The target is a ribose-phosphate pyrophosphokinase-like domain from Actinomycetes, possibly one domain of a longer protein. Enzymes of this family make phosphoribosyl pyrophosphate, a precursor of nucleotides.

Target sequence: MITLQINGVPVRLNWTTFPDTARGASISGALPTNPVDATIFARPDFKKGVNEMLFDIGMVVNILRNINNRIYIKLLMPYIPYARQDRNMVGHDAFTLKVFAAMLNSYNLDSVVVVDPHSDVSTGLINNVKIITQADVIGTNPIAEVL

The site combines a nonpolar strand surface (Leu76, Met77, Val113, Val114, Val115 and Ile132) with more varied surroundings. On one side lie Phe41, Arg43 and the loop residues Asp45, Phe46 and Pro78; on the other, a helix contributes Asp136, Val137 and Ile138. Met1, Thr3, Gln5 and Pro10 border the site.

Starting minibinder, 94 residues: HHSDNEVLKRFVFVADKLKVVVEKKKKRLYAEITYKDKDGKEKTISDTFSRKDKKSAAKVLQFIVDFAEKQEDRDLEFLQDILLALMGSYEMLQ

This is the structural model for those sequences.
Amino acid sequence: MITLQINGVPVRLNWTTFPDTARGASISGALPTNPVDATIFARPDFKKGVNEMLFDIGMVVNILRNINNRIYIKLLMPYIPYARQDRNMVGHDAFTLKVFAAMLNSYNLDSVVVVDPHSDVSTGLINNVKIITQADVIGTNPIAEVL
Amino acid sequence: HHSDNEVLKRFVFVADKLKVVVEKKKKRLYAEITYKDKDGKEKTISDTFSRKDKKSAAKVLQFIVDFAEKQEDRDLEFLQDILLALMGSYEMLQ
């Protein structure tokens, strides 16, 4: 699930899935005047997974840079995918978190905001990352134990 | 012409079954949650908080958390949507 704001105003994204499962994205409706600031909200759709989310973020970034090639782009994600795969544990295993981070970094995001991932490895791999603690947003509330 | 109700900053998060609006006004913070109940009917709750209260930003976040705790169906996607709303509100209210 991906949603978008431009200059603090919600902007509607339209998604297309073609018969070959390729995806397309567009913005519908009027844009705010003078687009200079964008926020992308992204979490996985559990039926589609984290890899499709990563590609979809890239399509939104492409649209935004075509609107304004210097637009400030912030990404909010509730967690970092592959955080449990934060090192190569055995000889020929993939370091999947590093692959994910390299692809995300290729989008040149100005800020990536996540909730405390319990792993310092992801903060070293993702450019312009900011960590919000669970205490900052939830406190000691019982729902924090489920998240 | 200008009033204390003028919105200085606005944050909106929209998901399939959830919309959260947080507004910073001259004297108050405003928070609003629109959601679909069990029967699919759209409902809205809201509250305001004085900006003179040093804890007003935390009270906005607590309003969202309290809403989430009252929901009977709190699957992982709902909880992540709530967390996105909290993150965006926190960032705007800094």

The binder meets this surface with its first strand and two helices. Strand residues Phe11 and Phe13 pack on target Phe41, while the backbone of Val12 hydrogen-bonds to target Gln5. On helix 2, Glu77 and Asp81 form salt bridges with target Arg43, Leu84 and Met87 cover the nonpolar strands, Tyr90 packs on target Ile132, Asp136 and Val137, and Glu91 pairs with target Lys74 and Lys130. Helix 1 lies near target Val137 and Asn141.

All structures and outcomes here are computed by a structure prediction model; none has been tested by experiment.

The variant Val14Met/Val65Gln/Asp81Tyr is predicted to bind far worse than the starting design, which remains the running best. In that design, Val14 only grazes target Thr3 and Pro10, Val65 packs on target Asn141, and Asp81 pairs with target Arg43. The variant has no reliable predicted pose, so its new contacts cannot be read. Losing the negative charge opposite Arg43 may contribute, but the three mutations are not separated.

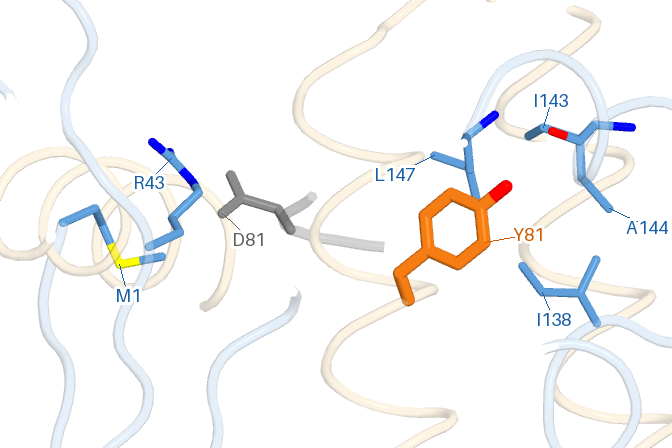
Asp81Tyr, laid onto the earlier design's pose, with target Arg43, Ile138 and Ile143 among the residues drawn; the old side chain is gray, the new one orange and the target blue. Dashes in these pictures mark polar contacts in a single prediction; a bond that most other predictions lack is treated as absent in the text.

The variant Val12Ala/Leu83Pro/Met87Thr scores far below the running best in predicted binding, and the starting design is kept. There, Leu83 packs on target Pro78 and Val115, and Met87 spans target Leu76, Met77, Pro78 and Val113 to Val115. Again the model is unsure how the variant docks. Proline tends to disrupt helices, so Leu83Pro is a plausible contributor, though the shorter, more polar Thr87 could also matter.

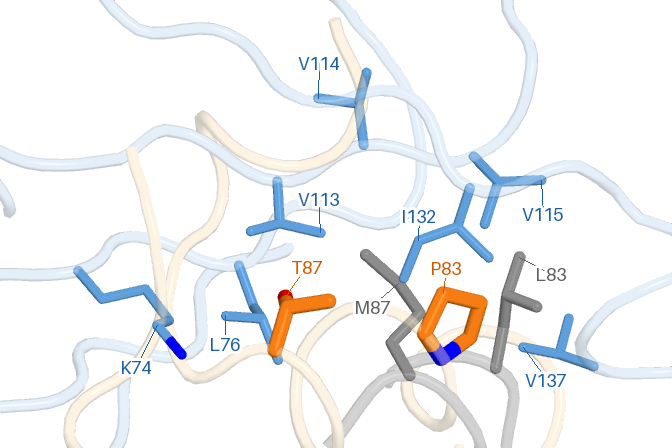
Met87Thr and Leu83Pro, laid onto the earlier design's pose, beside target Leu76, Val113, Val114 and Val115.

The variant Glu69Gln/Leu86Gln is predicted to bind worse, so the starting design still stands. Glu69, on helix 1, hydrogen-bonds to target Asn141 and packs on target Ile143; Leu86, on helix 2, lightly touches target Val137 and Ile138. The variant's pose is too uncertain to show what replaces these contacts. A polar glutamine may suit the nonpolar neighbors of position 86 less well, but either mutation could be responsible.

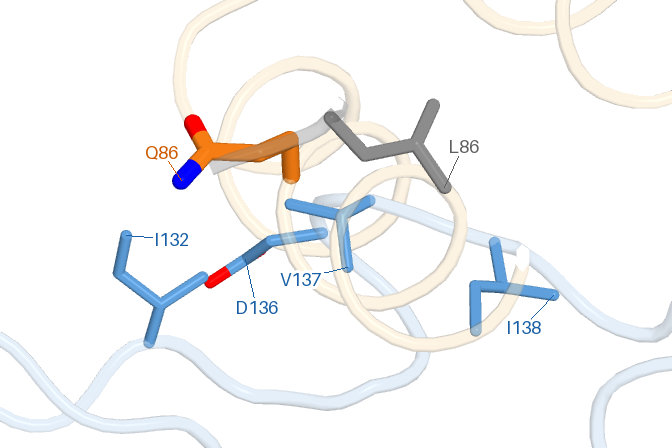
Leu86Gln, laid onto the earlier design's pose, near target Ile132, Asp136, Val137 and Ile138.

The variant Val14Glu is predicted to bind better than the starting design and becomes the running best. This single mutation is on strand 1, where both valine and glutamate make only slight contact with target Thr3 and Pro10. The new contacts appear elsewhere: binder Gln62 hydrogen-bonds to target Asn141, and Glu69 reaches target Pro142 and the backbone of Ile143. Position 14 itself offers no direct explanation, though a charged side chain may simply be at ease at this sparsely covered edge.

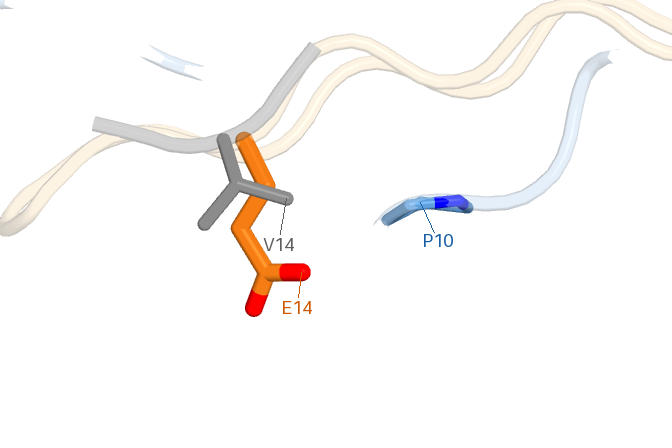
Val14Glu on binder strand 1, near target Pro10.

The variant Arg28Tyr/Tyr90Lys is predicted to impair binding, and the Val14Glu design is retained. Position 28 has no steady target contact with either residue. At position 90, tyrosine packs on target Ile132, Asp136 and Val137, whereas lysine only skims them. Binder Gln62 and Glu69 also lose their hydrogen bonds to the target, while Leu76 gains packing on target Phe46. The loss of aromatic packing at position 90 is a reasonable suspect, although Arg28Tyr is present too.

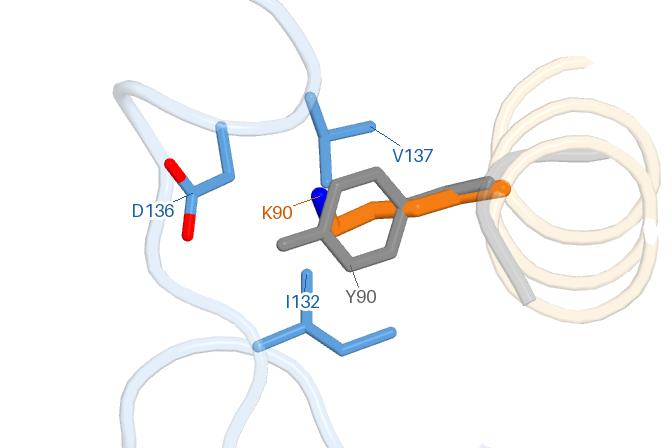
Tyr90Lys on binder helix 2, facing target Ile132, Asp136 and Val137.

The variant Lys41Glu/Leu76Glu/Leu79Asn scores above the running best in predicted binding and replaces it. Residue 41 has no steady target contact before or after. On helix 2, Glu76 now packs on target Phe46, while Asn79 keeps target Leu147 but gives up Ile143 and Val146. Elsewhere, Leu61 and Val65 pack on target Val137 and Ile138, as the hydrogen bonds from Gln62 and Glu69 disappear. The polar replacements may suit the rim of the interface, but the gain belongs to the set rather than to any one mutation.

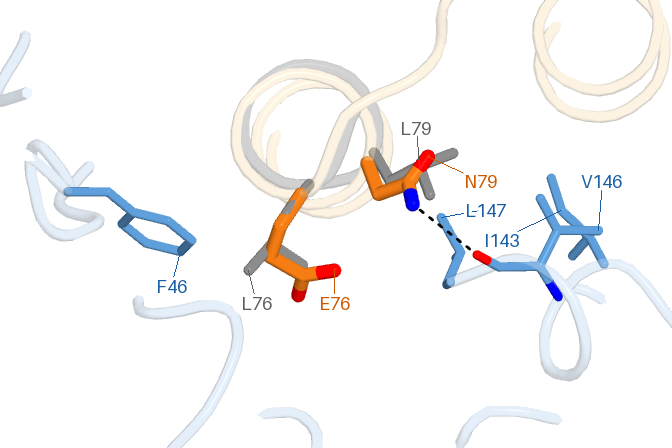
Leu79Asn and Leu76Glu on binder helix 2, with target Phe46, Ile143, Val146 and Leu147.

The variant Asp66Lys/Ala68Gly/Glu91Met is predicted to improve binding and becomes the new running best. Positions 66 and 68, on helix 1, have no steady target contact in either design. Glu91 forms salt bridges with target Lys74 and Lys130 and packs on Ile132; Met91 exchanges those for packing on target Lys74, Leu76, Val113 and Ile132. Its nonpolar side chain probably matches the strand surface better. Gln62 also gains a hydrogen bond to the backbone of target Ile138, and the other two mutations may share in the gain.

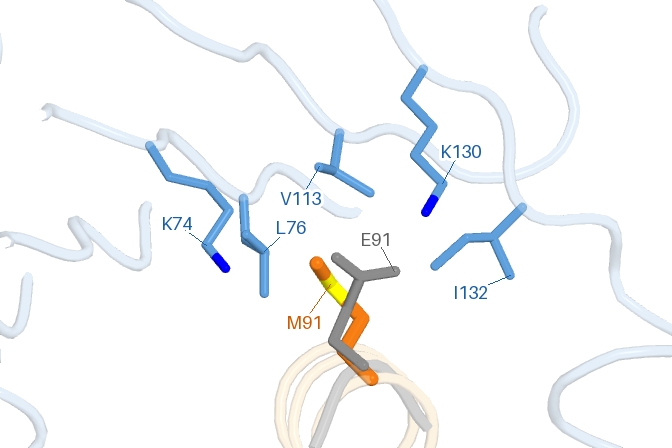
Glu91Met on binder helix 2, with target Lys74, Leu76, Val113, Lys130 and Ile132.

The variant Lys55Asn/Tyr90Lys is predicted to bind far worse, leaving the running best unchanged. Loop residue 55 touches nothing steadily on the target, before or after. Lys90 keeps only a slight contact with target Asp136, losing Tyr90's packing on Ile132 and Val137. Some nearby leucines gain contacts with target Val137, but Leu84 and Met87 lose target Met77. Lysine's flexible, charged chain seems a poor substitute for an aromatic ring here, though this pair alone does not settle the matter.

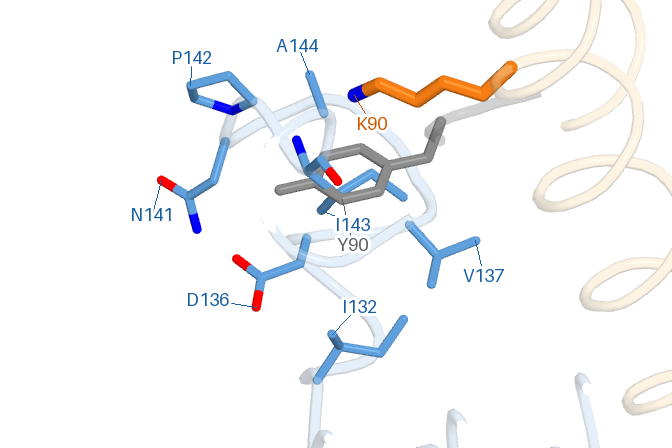
Tyr90Lys in the variant that also carries Lys55Asn, with target Ile132, Asp136 and Val137 among the residues drawn.

The variant Tyr90Lys, now on its own, is predicted to bind far worse, and it too is set aside. Lys90 hydrogen-bonds to the backbone of target Asp136 but no longer packs on Ile132, Asp136 or Val137. Farther away, the Val12 backbone hydrogen bond to target Gln5 and Phe13's packing on target Phe41 are also lost. With no other mutation present, the predicted loss belongs to this one: the new hydrogen bond evidently does not compensate for the missing aromatic packing.

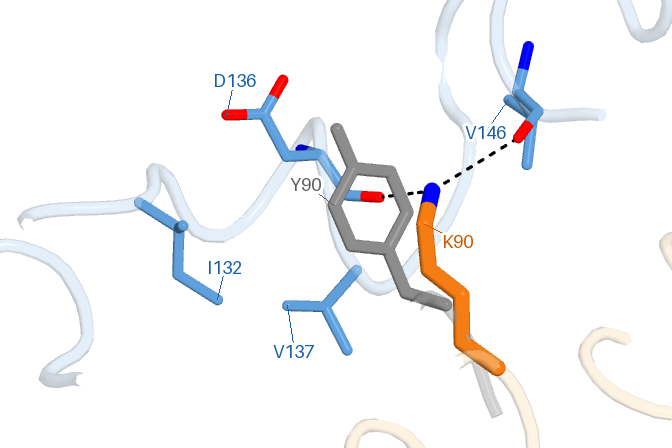
Tyr90Lys as a single mutation, with target Ile132, Asp136, Val137 and Val146.

The variant Ala15Asn/Gln62Ala/Gln80Phe scores far below the running best in predicted binding and is not carried forward. Asn15 packs on target Met1, which Ala15 merely brushes, and Phe80 keeps Gln80's contacts with target Arg43, Phe46, Pro78 and Tyr79 while adding Pro44. Ala62, however, is too short to keep Gln62's hydrogen bond to the backbone of target Ile138. That loss may matter, but bulky Phe80 could also contribute, as Leu84 and Met87 lose contact with target Met77.

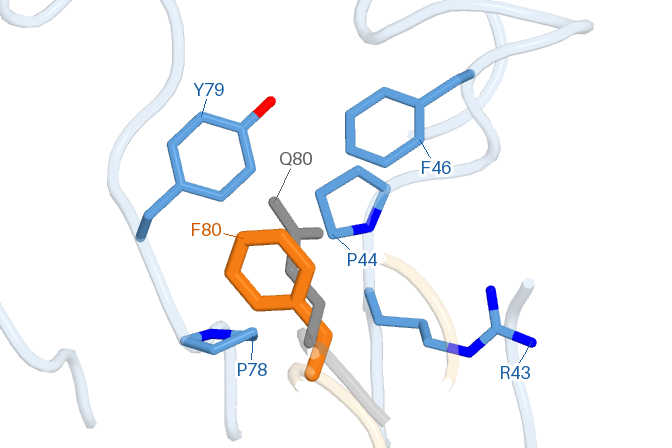
Gln80Phe on binder helix 2, near target Arg43, Pro44, Phe46, Pro78 and Tyr79.

The variant Leu83Thr/Ser89Val is predicted to bind better and takes over as the running best. Thr83 retains Leu83's packing on target Pro78 and Val115 despite being smaller and more polar. Position 89, also on helix 2, has no steady target contact with serine or valine. Leu86 gains packing on target Val137 while Tyr90 loses it. These modest exchanges do not clearly explain the improvement, and the two mutations are not tested apart.

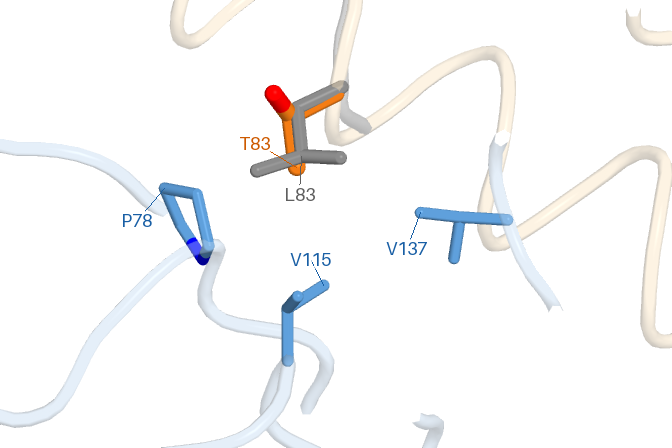
Leu83Thr on binder helix 2, with target Pro78, Val115 and Val137.

The variant Lys55Asn/Glu77Asp is predicted to impair binding, so the running best holds. Residue 55 again lacks a steady target contact. Asp77 preserves the salt bridge with target Arg43, the packing on Arg43 and Phe46, and the hydrogen bond to the backbone of Phe46, even adding a backbone hydrogen bond to Arg43. Gln80, however, loses its packing on target Phe46. Aspartate's shorter side chain may fit less well, but the contacts offer no firm explanation.

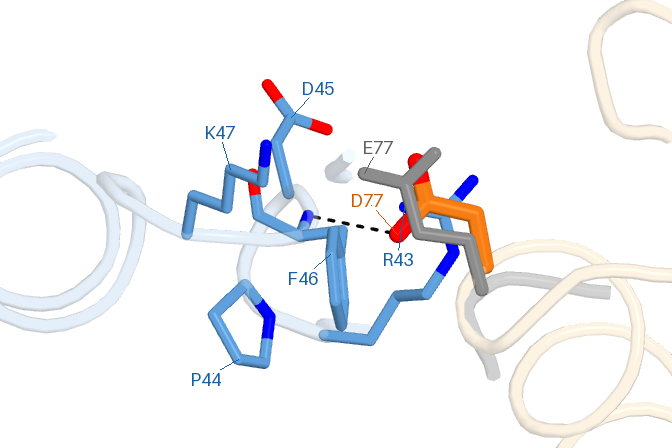
Glu77Asp on binder helix 2, with target Arg43, Pro44, Asp45, Phe46 and Lys47.

The variant Val20Ile/Val65Leu/Gln80Ile is predicted to bind far worse and is dropped. In the running best, Val20 has no steady target contact, Val65 packs on target Ile138, and Gln80 packs on target Arg43, Phe46, Pro78 and Tyr79. The predicted pose is not dependable enough to show how the replacements sit. All three alter side-chain size or shape, but nothing here identifies which is harmful.

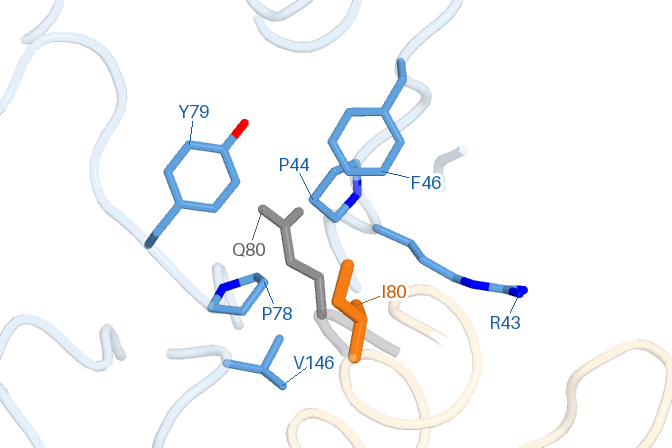
Gln80Ile on binder helix 2, with target Arg43, Phe46, Pro78 and Tyr79 among the residues drawn.

The variant Glu69Asn/Glu77Met/Gln80Leu scores level with the running best in predicted binding, so no replacement is made. Position 69 has no steady target contact in either design. Met77 gives up Glu77's salt bridge with target Arg43 and its hydrogen bond to the backbone of Phe46, but packs on Arg43, Asp45 and Phe46. Leu80 keeps all of Gln80's packing partners. Nonpolar contact may offset the lost polar interactions, although the combined result could hide opposing effects.

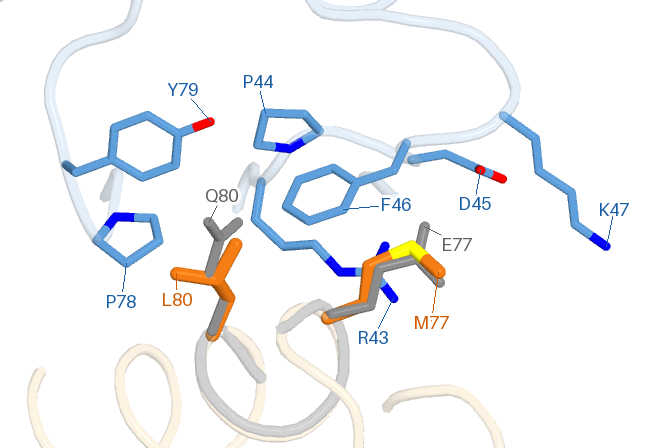
Gln80Leu and Glu77Met on binder helix 2, with target Arg43, Asp45, Phe46, Pro78 and Tyr79 among the residues drawn.

The variant Gln62Met/Tyr90Phe is predicted to bind far worse, and the running best remains in place. Met62 only brushes target Ile138, without Gln62's hydrogen bond to its backbone. Phe90 still packs on target Ile132 and Asp136, but the binder shifts on the target and Met91 loses Ile132. Methionine cannot replace glutamine's polar interaction, and phenylalanine lacks tyrosine's hydroxyl; either change, or both, may underlie the loss.

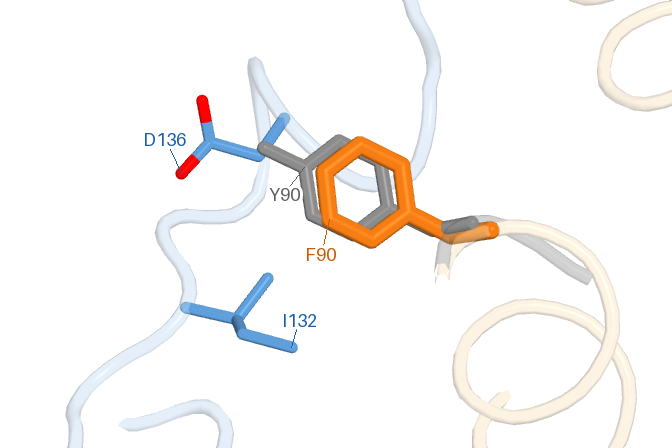
Tyr90Phe on binder helix 2, with target Ile132 and Asp136.

The variant Phe11Glu/Glu14Leu/Ala15Pro is predicted to bind worse and is not adopted. All three positions are on strand 1. Phe11 packs on target Phe41, while Glu11 makes only slight contact with target Gln5 and Gly8. Leu14 and Pro15 touch the target as lightly as the residues they replace. A charged glutamate is a poor stand-in for aromatic packing on Phe41, which may explain part of the loss, but the mutations are not isolated.

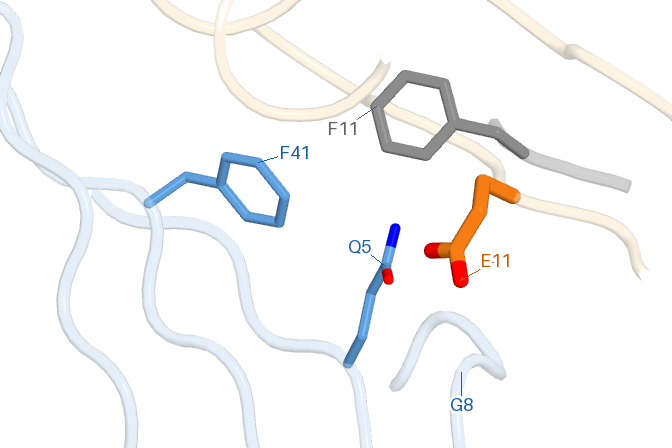
Phe11Glu on binder strand 1, with target Gln5, Gly8 and Phe41.

The overall best is therefore the Leu83Thr/Ser89Val design, which also carries Val14Glu, Lys41Glu, Asp66Lys, Ala68Gly, Leu76Glu, Leu79Asn and Glu91Met. It is predicted to bind far better than the starting design, with a confident modelled interface.

Final design: HHSDNEVLKRFVFEADKLKVVVEKKKKRLYAEITYKDKDGEEKTISDTFSRKDKKSAAKVLQFIVKFGEKQEDRDEEFNQDITLALMGVYMMLQ

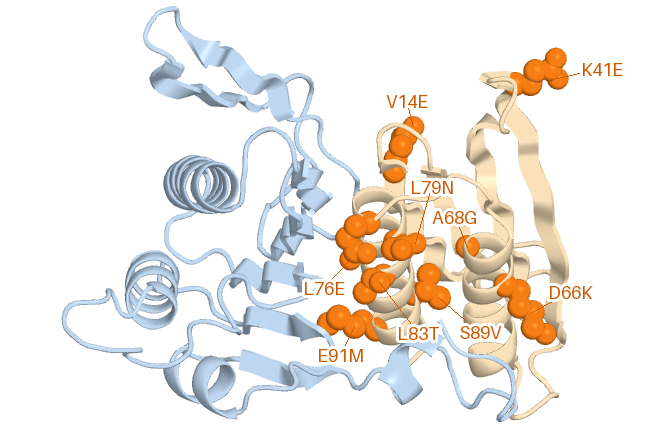
The whole final complex, with the target in pale blue, the binder in pale orange and the side chains that differ from the start as orange spheres.

The predictions favor a binder that covers the target's nonpolar strands with helix 2. Leu84 and Met87 do much of this in the final model, and Met91 extends the nonpolar contact over target Leu76, Val113 and Ile132. Position 90 calls for tyrosine: lysine alone is predicted to be far worse, and phenylalanine fares no better in its one test, alongside Gln62Met. Gln62 is best kept for its hydrogen bond to the backbone of target Ile138, since both variants that remove it score far lower, though always with other mutations present.

At the other end, aromatic Phe11 and Phe13 suit target Phe41. Glu77 and Asp81 complement target Arg43, but the level result with Met77 means that a charge at position 77 is not shown to be essential. Position 80 accepts leucine in one combination, while the sets containing phenylalanine or isoleucine do poorly. At the lightly covered edge, glutamate at position 14 is favored over valine by a direct comparison. Threonine at position 83 fits the better design, whereas proline there is a risk within a helix. The clearest thing to avoid is lysine at position 90; most other warnings come from combined mutations and remain tentative.